Reading a nanobody interface with a DUF86 protein

The target, a DUF86 domain-containing protein or one domain of it: MKPDVVFLKHILDEIDFLLMATSGKTATDILEDGILQRACARSIEIIGEATKNVSFPLRKLNPQIQWKQFAAMRDKLIHQYFGVNWLIVWDVIENHLPGLRIEIGTLVTTLETTVSHHPIIKENSTP

The starting nanobody: QVQLVESGGALVQPGGSLRLSCAASGFISNIFLVRWYRQAPGKEREWVAGMSGYRSRTSYEDSVKGRFTISRDDARNTVYLQMNSLKPEDTAVYYCNVIGDSEYWGQGTQVTVSS

The site spans two helical stretches of the target, K9 to M20 and P98 to E112, plus loop residues S23 and G24. Numbering runs sequentially along each chain, not by an antibody scheme. All structures and binding outcomes here are computed, and none has been measured. Each round makes its swaps on the baseline, the best design so far.

1. The binder's I99, in CDR3, has no steady hold on the target. What happens to binding if we go with I99→L? Prediction: it improves, and the swap joins the baseline. Leucine makes no steady contact at this stage either, so contacts don't explain the gain.

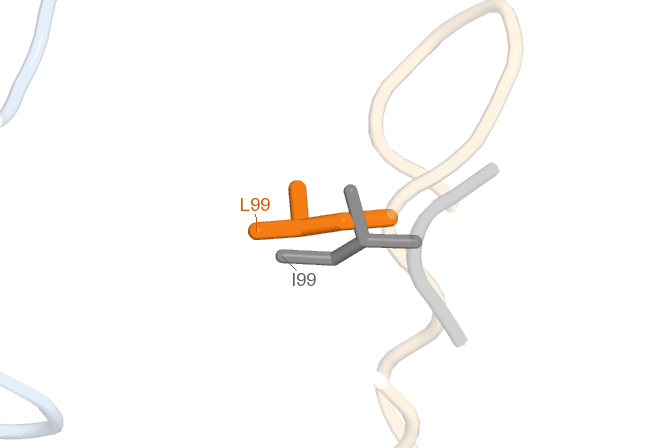
I99→L, with no target residue near enough to draw; close-ups show the old side chain in gray, the new in orange and target residues in blue. The close-ups each come from a single predicted structure, whose polar contacts are dashed; the text goes by what most predictions agree on, which may be fewer bonds.

2. The binder's D101, in CDR3, grazes the target's I102. Pick the right word for the D101→T variant's binding: stronger or weaker? Prediction: stronger, so we keep it. Threonine's contact is just as faint, but an uncharged side chain may be easier to accommodate beside a hydrophobic isoleucine.

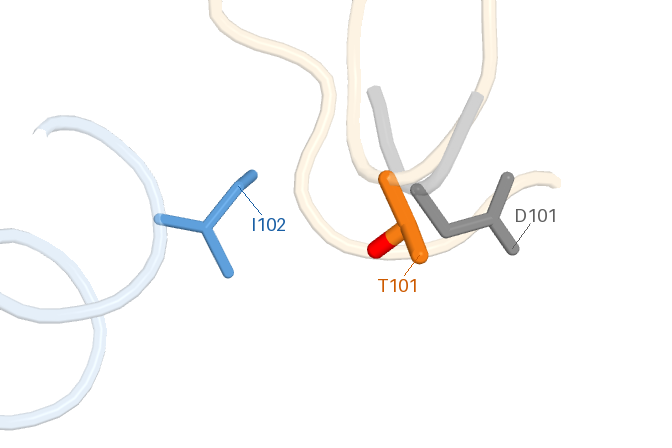
D101→T beside the target's I102.

3. In CDR2, R55 rests against the target's D13 and forms a salt bridge with it. Is the R55→H variant a weaker or stronger partner for the target? Prediction: weaker, it appears, and R55 stays. Histidine hydrogen-bonds to D13, while framework residue W47 loses the target's M20. In this pose, a shorter, mostly neutral ring may be a poor replacement for the charge pair.

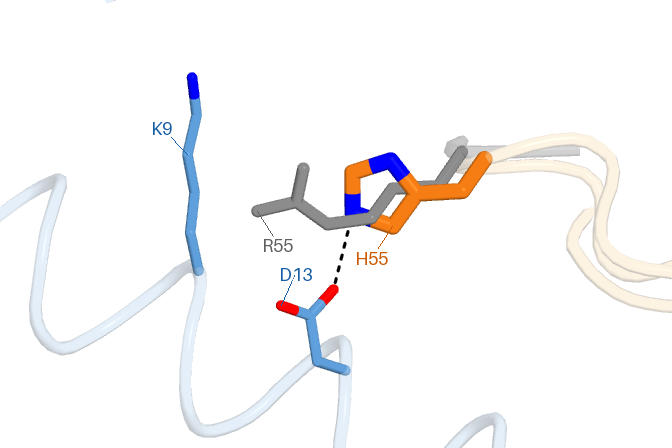
R55→H with the target's K9 and D13.

4. R35, in CDR1, hydrogen-bonds to the target's S23. What happens if we go with R35→S? Prediction: binding gets much weaker, and we discard the swap. The binder no longer settles into a reliable position. Serine is probably too short to reach the target's loop, though arginine might also support the binder's own shape.

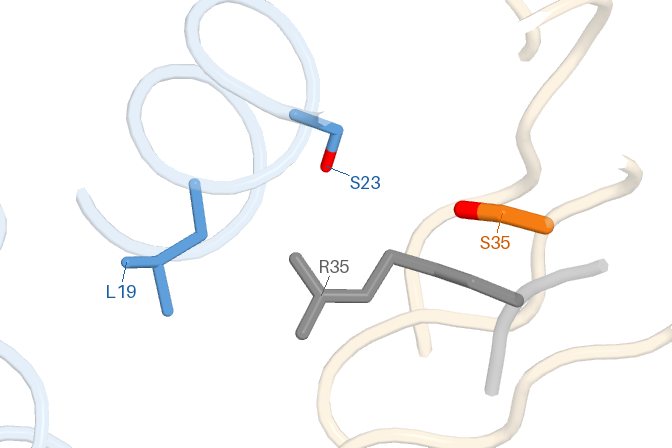
R35→S with the target's L19 and S23.

5. N30, in CDR1, lies against the target's I102, while E103, in CDR3, has no steady contact. Stronger or weaker binding for N30→S + E103→D? Prediction: stronger, and both swaps enter the baseline. The pose shifts, leaving S30 brushing the target's T109 and E112, and D103 brushing its I102. The binder's F27 gains T109 and its I31 gains K9 and L12, while its F32 gives up packing against L19, P98 and R101. Reseating CDR1 may explain the gain, but we cannot credit either swap alone.

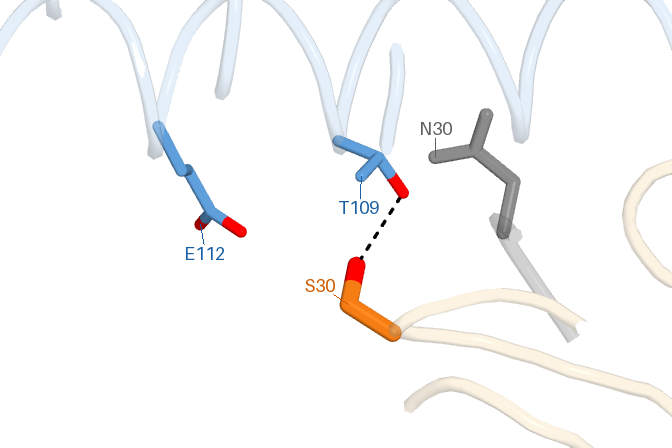
N30→S near the target's T109 and E112, with the old binder laid onto the new pose.

6. The binder's S102, in CDR3, only skims the target's I102. Is the S102→G variant a weaker or stronger partner? Prediction: apparently neither, so the baseline stands. Glycine keeps the same light touch, suggesting that serine's hydroxyl contributes little.

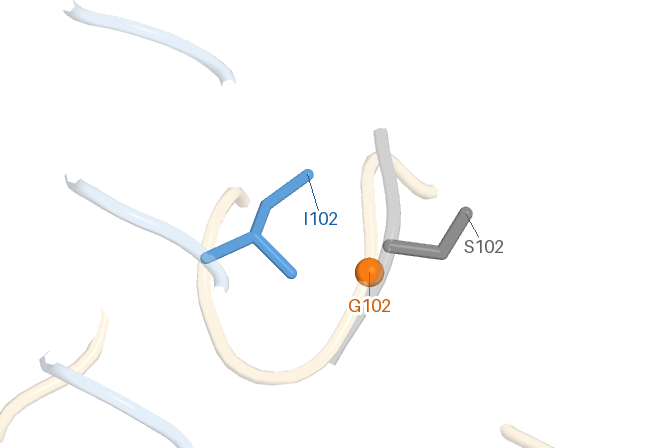
S102→G beside the target's I102.

7. L33, in CDR1, nestles against the target's D16, L19 and M20. What happens to binding with L33→Y? Prediction: it gets weaker, and leucine stays. Tyrosine meets the same residues. The binder's I31 and T101 gain the target's V108 and T106 respectively, but F27 loses T109 and I31 loses K9. The larger ring, with its polar tip, may fit this partly greasy patch less comfortably.

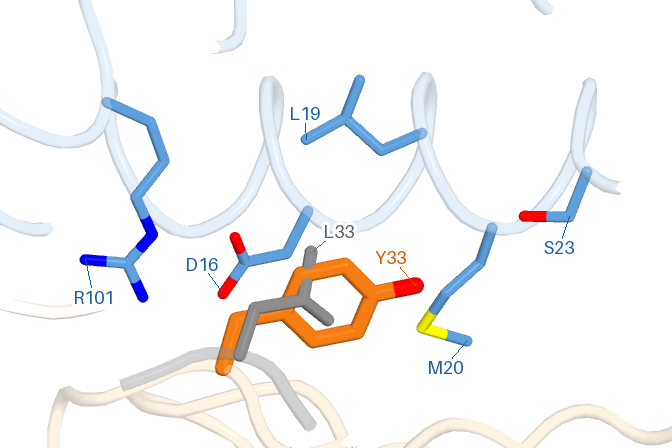
L33→Y with the target's D16, L19, M20, S23 and R101.

8. I31, in CDR1, sits against the target's K9 and L12 and makes a backbone hydrogen bond with its R101. R55, in CDR2, now simply leans on the target's D13. Pick the word for I31→H + R55→S: stronger or weaker? Prediction: neither; about equal, and we keep neither. H31 retains L12 and the backbone bond, loses K9, reaches G105 and V108, and hydrogen-bonds to T109. S55 hydrogen-bonds to D13. The binder's F27 and Y54 lose T109 and D13 respectively, so gains and losses may cancel.

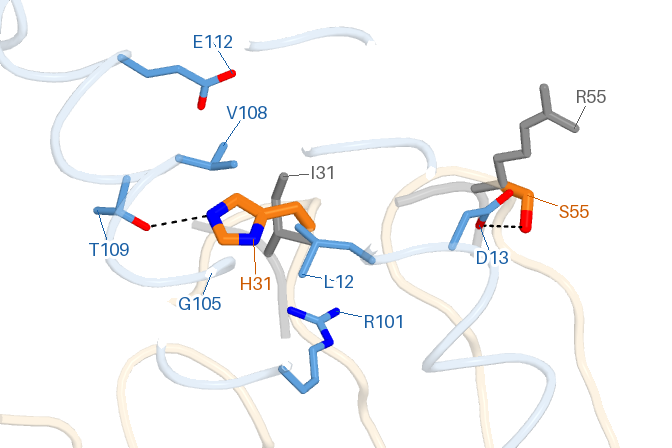
I31→H + R55→S with the target's L12, D13, R101, G105, V108, T109 and E112.

9. In CDR2, G53 makes a backbone hydrogen bond with the target's D16, and Y54 lies across its K9 and D13. Is G53→S + Y54→S a weaker or stronger partner? Prediction: far weaker, it appears, so both are dropped. The pose shifts: S53 just grazes the target's R101, S54 hydrogen-bonds to D16, and the binder's I31 loses K9 and L12. Losing either glycine's backbone freedom or tyrosine's broad surface could be responsible.

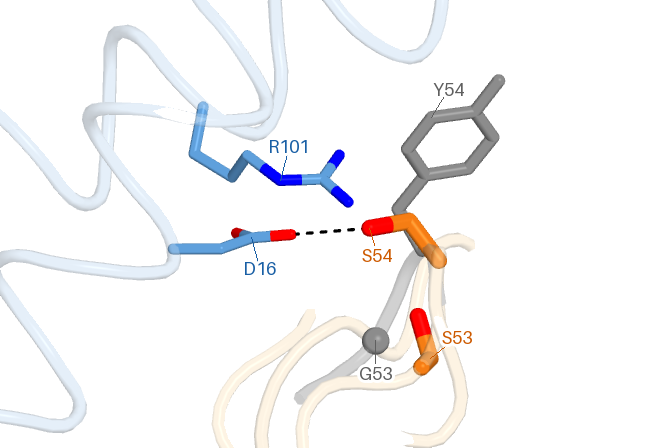
G53→S + Y54→S with the target's D16 and R101, the old binder laid onto the new pose.

10. S30, in CDR1, lightly touches the target's T109 and E112. What happens if we go with S30→Y? Prediction: nothing really; binding is roughly unchanged, and serine stays. Tyrosine hydrogen-bonds to the target's K9 and E112 and rests against the latter, but the binder's F27 loses T109 and Y54 loses D13. Hydrogen bonds at an interface's edge compete with water, which may limit their worth.

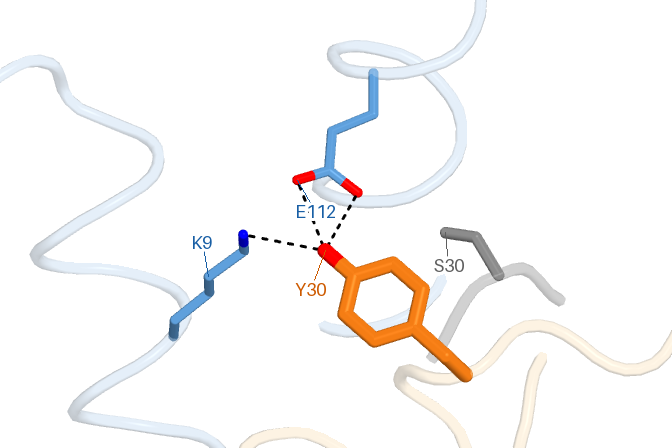
S30→Y with the target's K9 and E112, the old binder laid onto the new pose.

11. Back to R55, the CDR2 residue leaning on the target's D13. Stronger or weaker binding for R55→S alone? Prediction: about equal, so the baseline holds. Serine hydrogen-bonds to D13, including through the backbone. Positive charge seems dispensable here in the current pose, which lacks the salt bridge that histidine displaced in round 3.

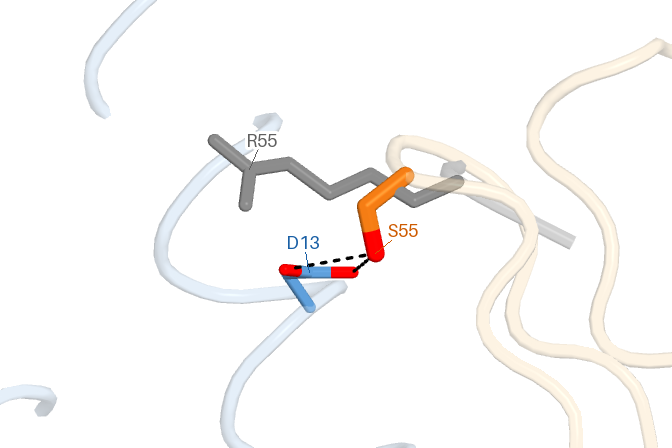
R55→S beside the target's D13.

12. F32, in CDR1, now only brushes the target's R101. Is the F32→E variant a weaker or stronger partner? Prediction: weaker, it appears, and F32 stays. Glutamate also merely brushes R101, forming no salt bridge despite the opposite charge, and the binder's I31 trades the target's K9 for V108. Perhaps the aromatic ring helps shape CDR1.

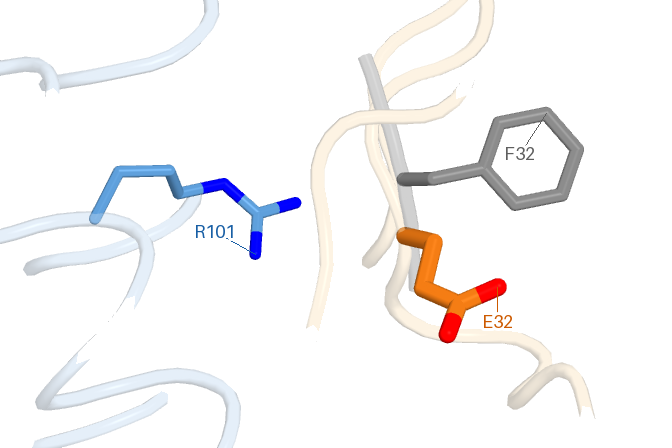
F32→E beside the target's R101.

13. Consider again the binder's S102, in CDR3, with its faint touch on the target's I102. What happens with S102→A? Prediction: binding is roughly unchanged, and we keep serine. Alanine touches just as lightly. Together with glycine, it suggests that small side chains are interchangeable here.

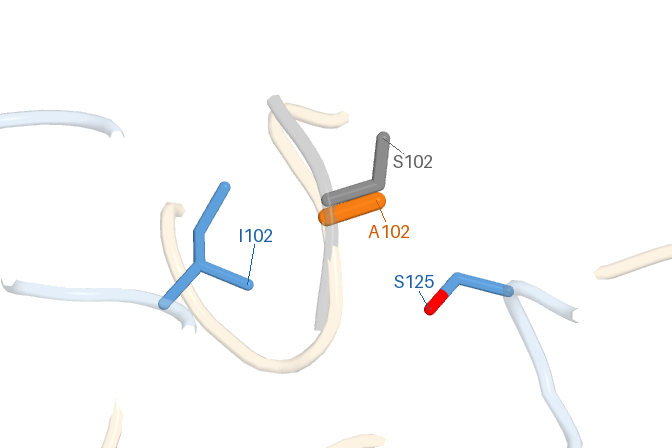
S102→A with the target's I102 and S125.

14. In CDR2, S52 presses against the target's D16, and Y54 covers its K9 and D13. Pick the word for S52→Y + Y54→Q: stronger or weaker? Prediction: much weaker, so neither is kept. No dependable binding arrangement emerges. A ring at 52 may crowd the target helix, or the ring at 54 may be missed. Like round 9, this pair cannot isolate Y54's role.

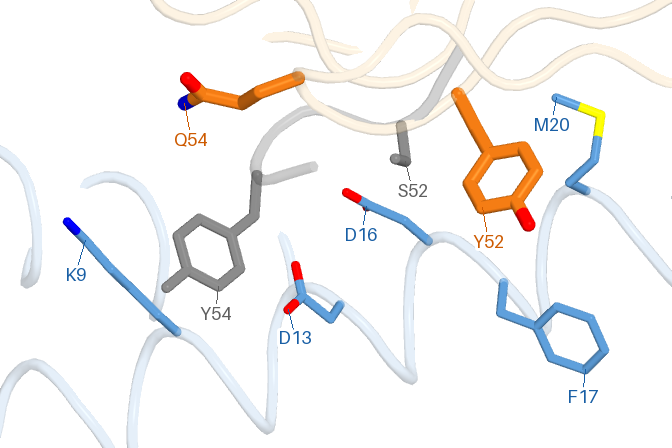
S52→Y + Y54→Q with the target's K9, D13, D16, F17 and M20.

15. G50, in CDR2, is just within reach of the target's M20. Is the G50→L variant a weaker or stronger partner? Prediction: far weaker, it appears, and glycine stays. The binder's placement becomes too uncertain to read contacts from. Leucine suits methionine chemically, but there is probably no room for it here.

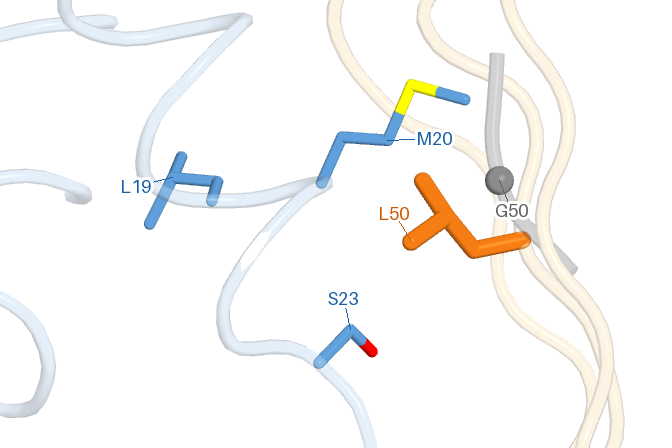
G50→L with the target's L19, M20 and S23.

16. S29, in CDR1, skims the target's G105 and T109, and M51, in CDR2, skims its M20. What happens with S29→K + M51→W? Prediction: binding gets much weaker, and both are discarded. K29 only grazes T109, and W51 only grazes M20. The binder's F32 gains the target's R101, but F27 loses T109 and I31 loses K9 and L12. Either larger side chain might be unsettling the loops.

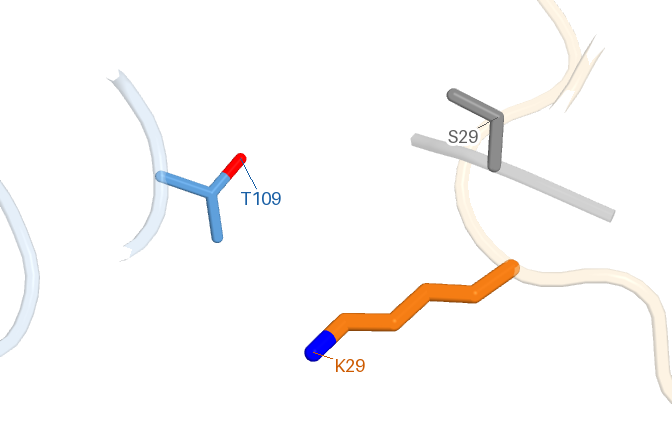
S29→K near the target's T109, with the old binder laid onto the new pose.

17. S30, in CDR1, makes its light contacts with the target's T109 and E112. Stronger or weaker binding for S30→T? Prediction: neither, and the baseline stands. Threonine has no steady contact, while the binder's I31 exchanges the target's K9 for G105 and V108. With serine, tyrosine and threonine all comparable, this position seems tolerant.

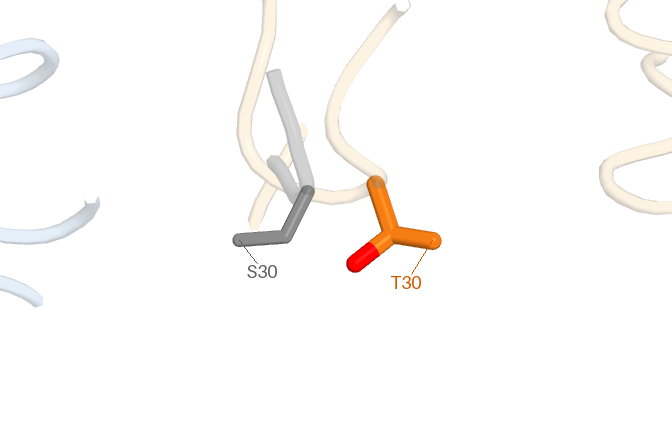
S30→T, the old binder laid onto the new pose, with no target residue near enough to draw.

The best design comes from round 5 and carries N30→S + I99→L + D101→T + E103→D. It is predicted to bind far better than the start, with a confidently modelled interface.

Its sequence: QVQLVESGGALVQPGGSLRLSCAASGFISSIFLVRWYRQAPGKEREWVAGMSGYRSRTSYEDSVKGRFTISRDDARNTVYLQMNSLKPEDTAVYYCNVLGTSDYWGQGTQVTVSS

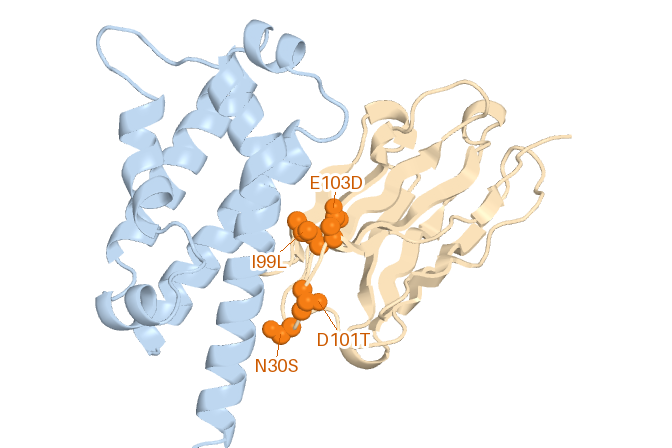
The final complex, with the target in pale blue, the binder in pale orange and side chains that differ from the start as orange spheres.

So what does this target want? The predictions favor hydrophobic contact along both helices. The binder's L33 covers the target's D16, L19 and M20, its I31 meets K9 and L12, and its L99, in the final pose, lies against P98, R101 and I102. The binder's W47 and F27 add contacts with S23 and T109, though the latter is lost in several variants at no predicted cost.

In CDR2, the predictions favor leaving small residues at 50, 52 and 53, close to the target's M20 and D16, and tyrosine at 54 across its K9 and D13. Only position 50 among these is tested alone. Arginine or serine serves at binder position 55, and uncharged threonine is preferred to aspartate at 101. Positions 30 and 102 offer latitude.

The predictions argue against bulk at binder positions 33 and 50, glutamate at 32 and the pairing of K29 with W51. In the earlier pose, they also disfavor shortening R35 and placing histidine at 55. Extra hydrogen bonds bring no predicted gain where existing packing is given up.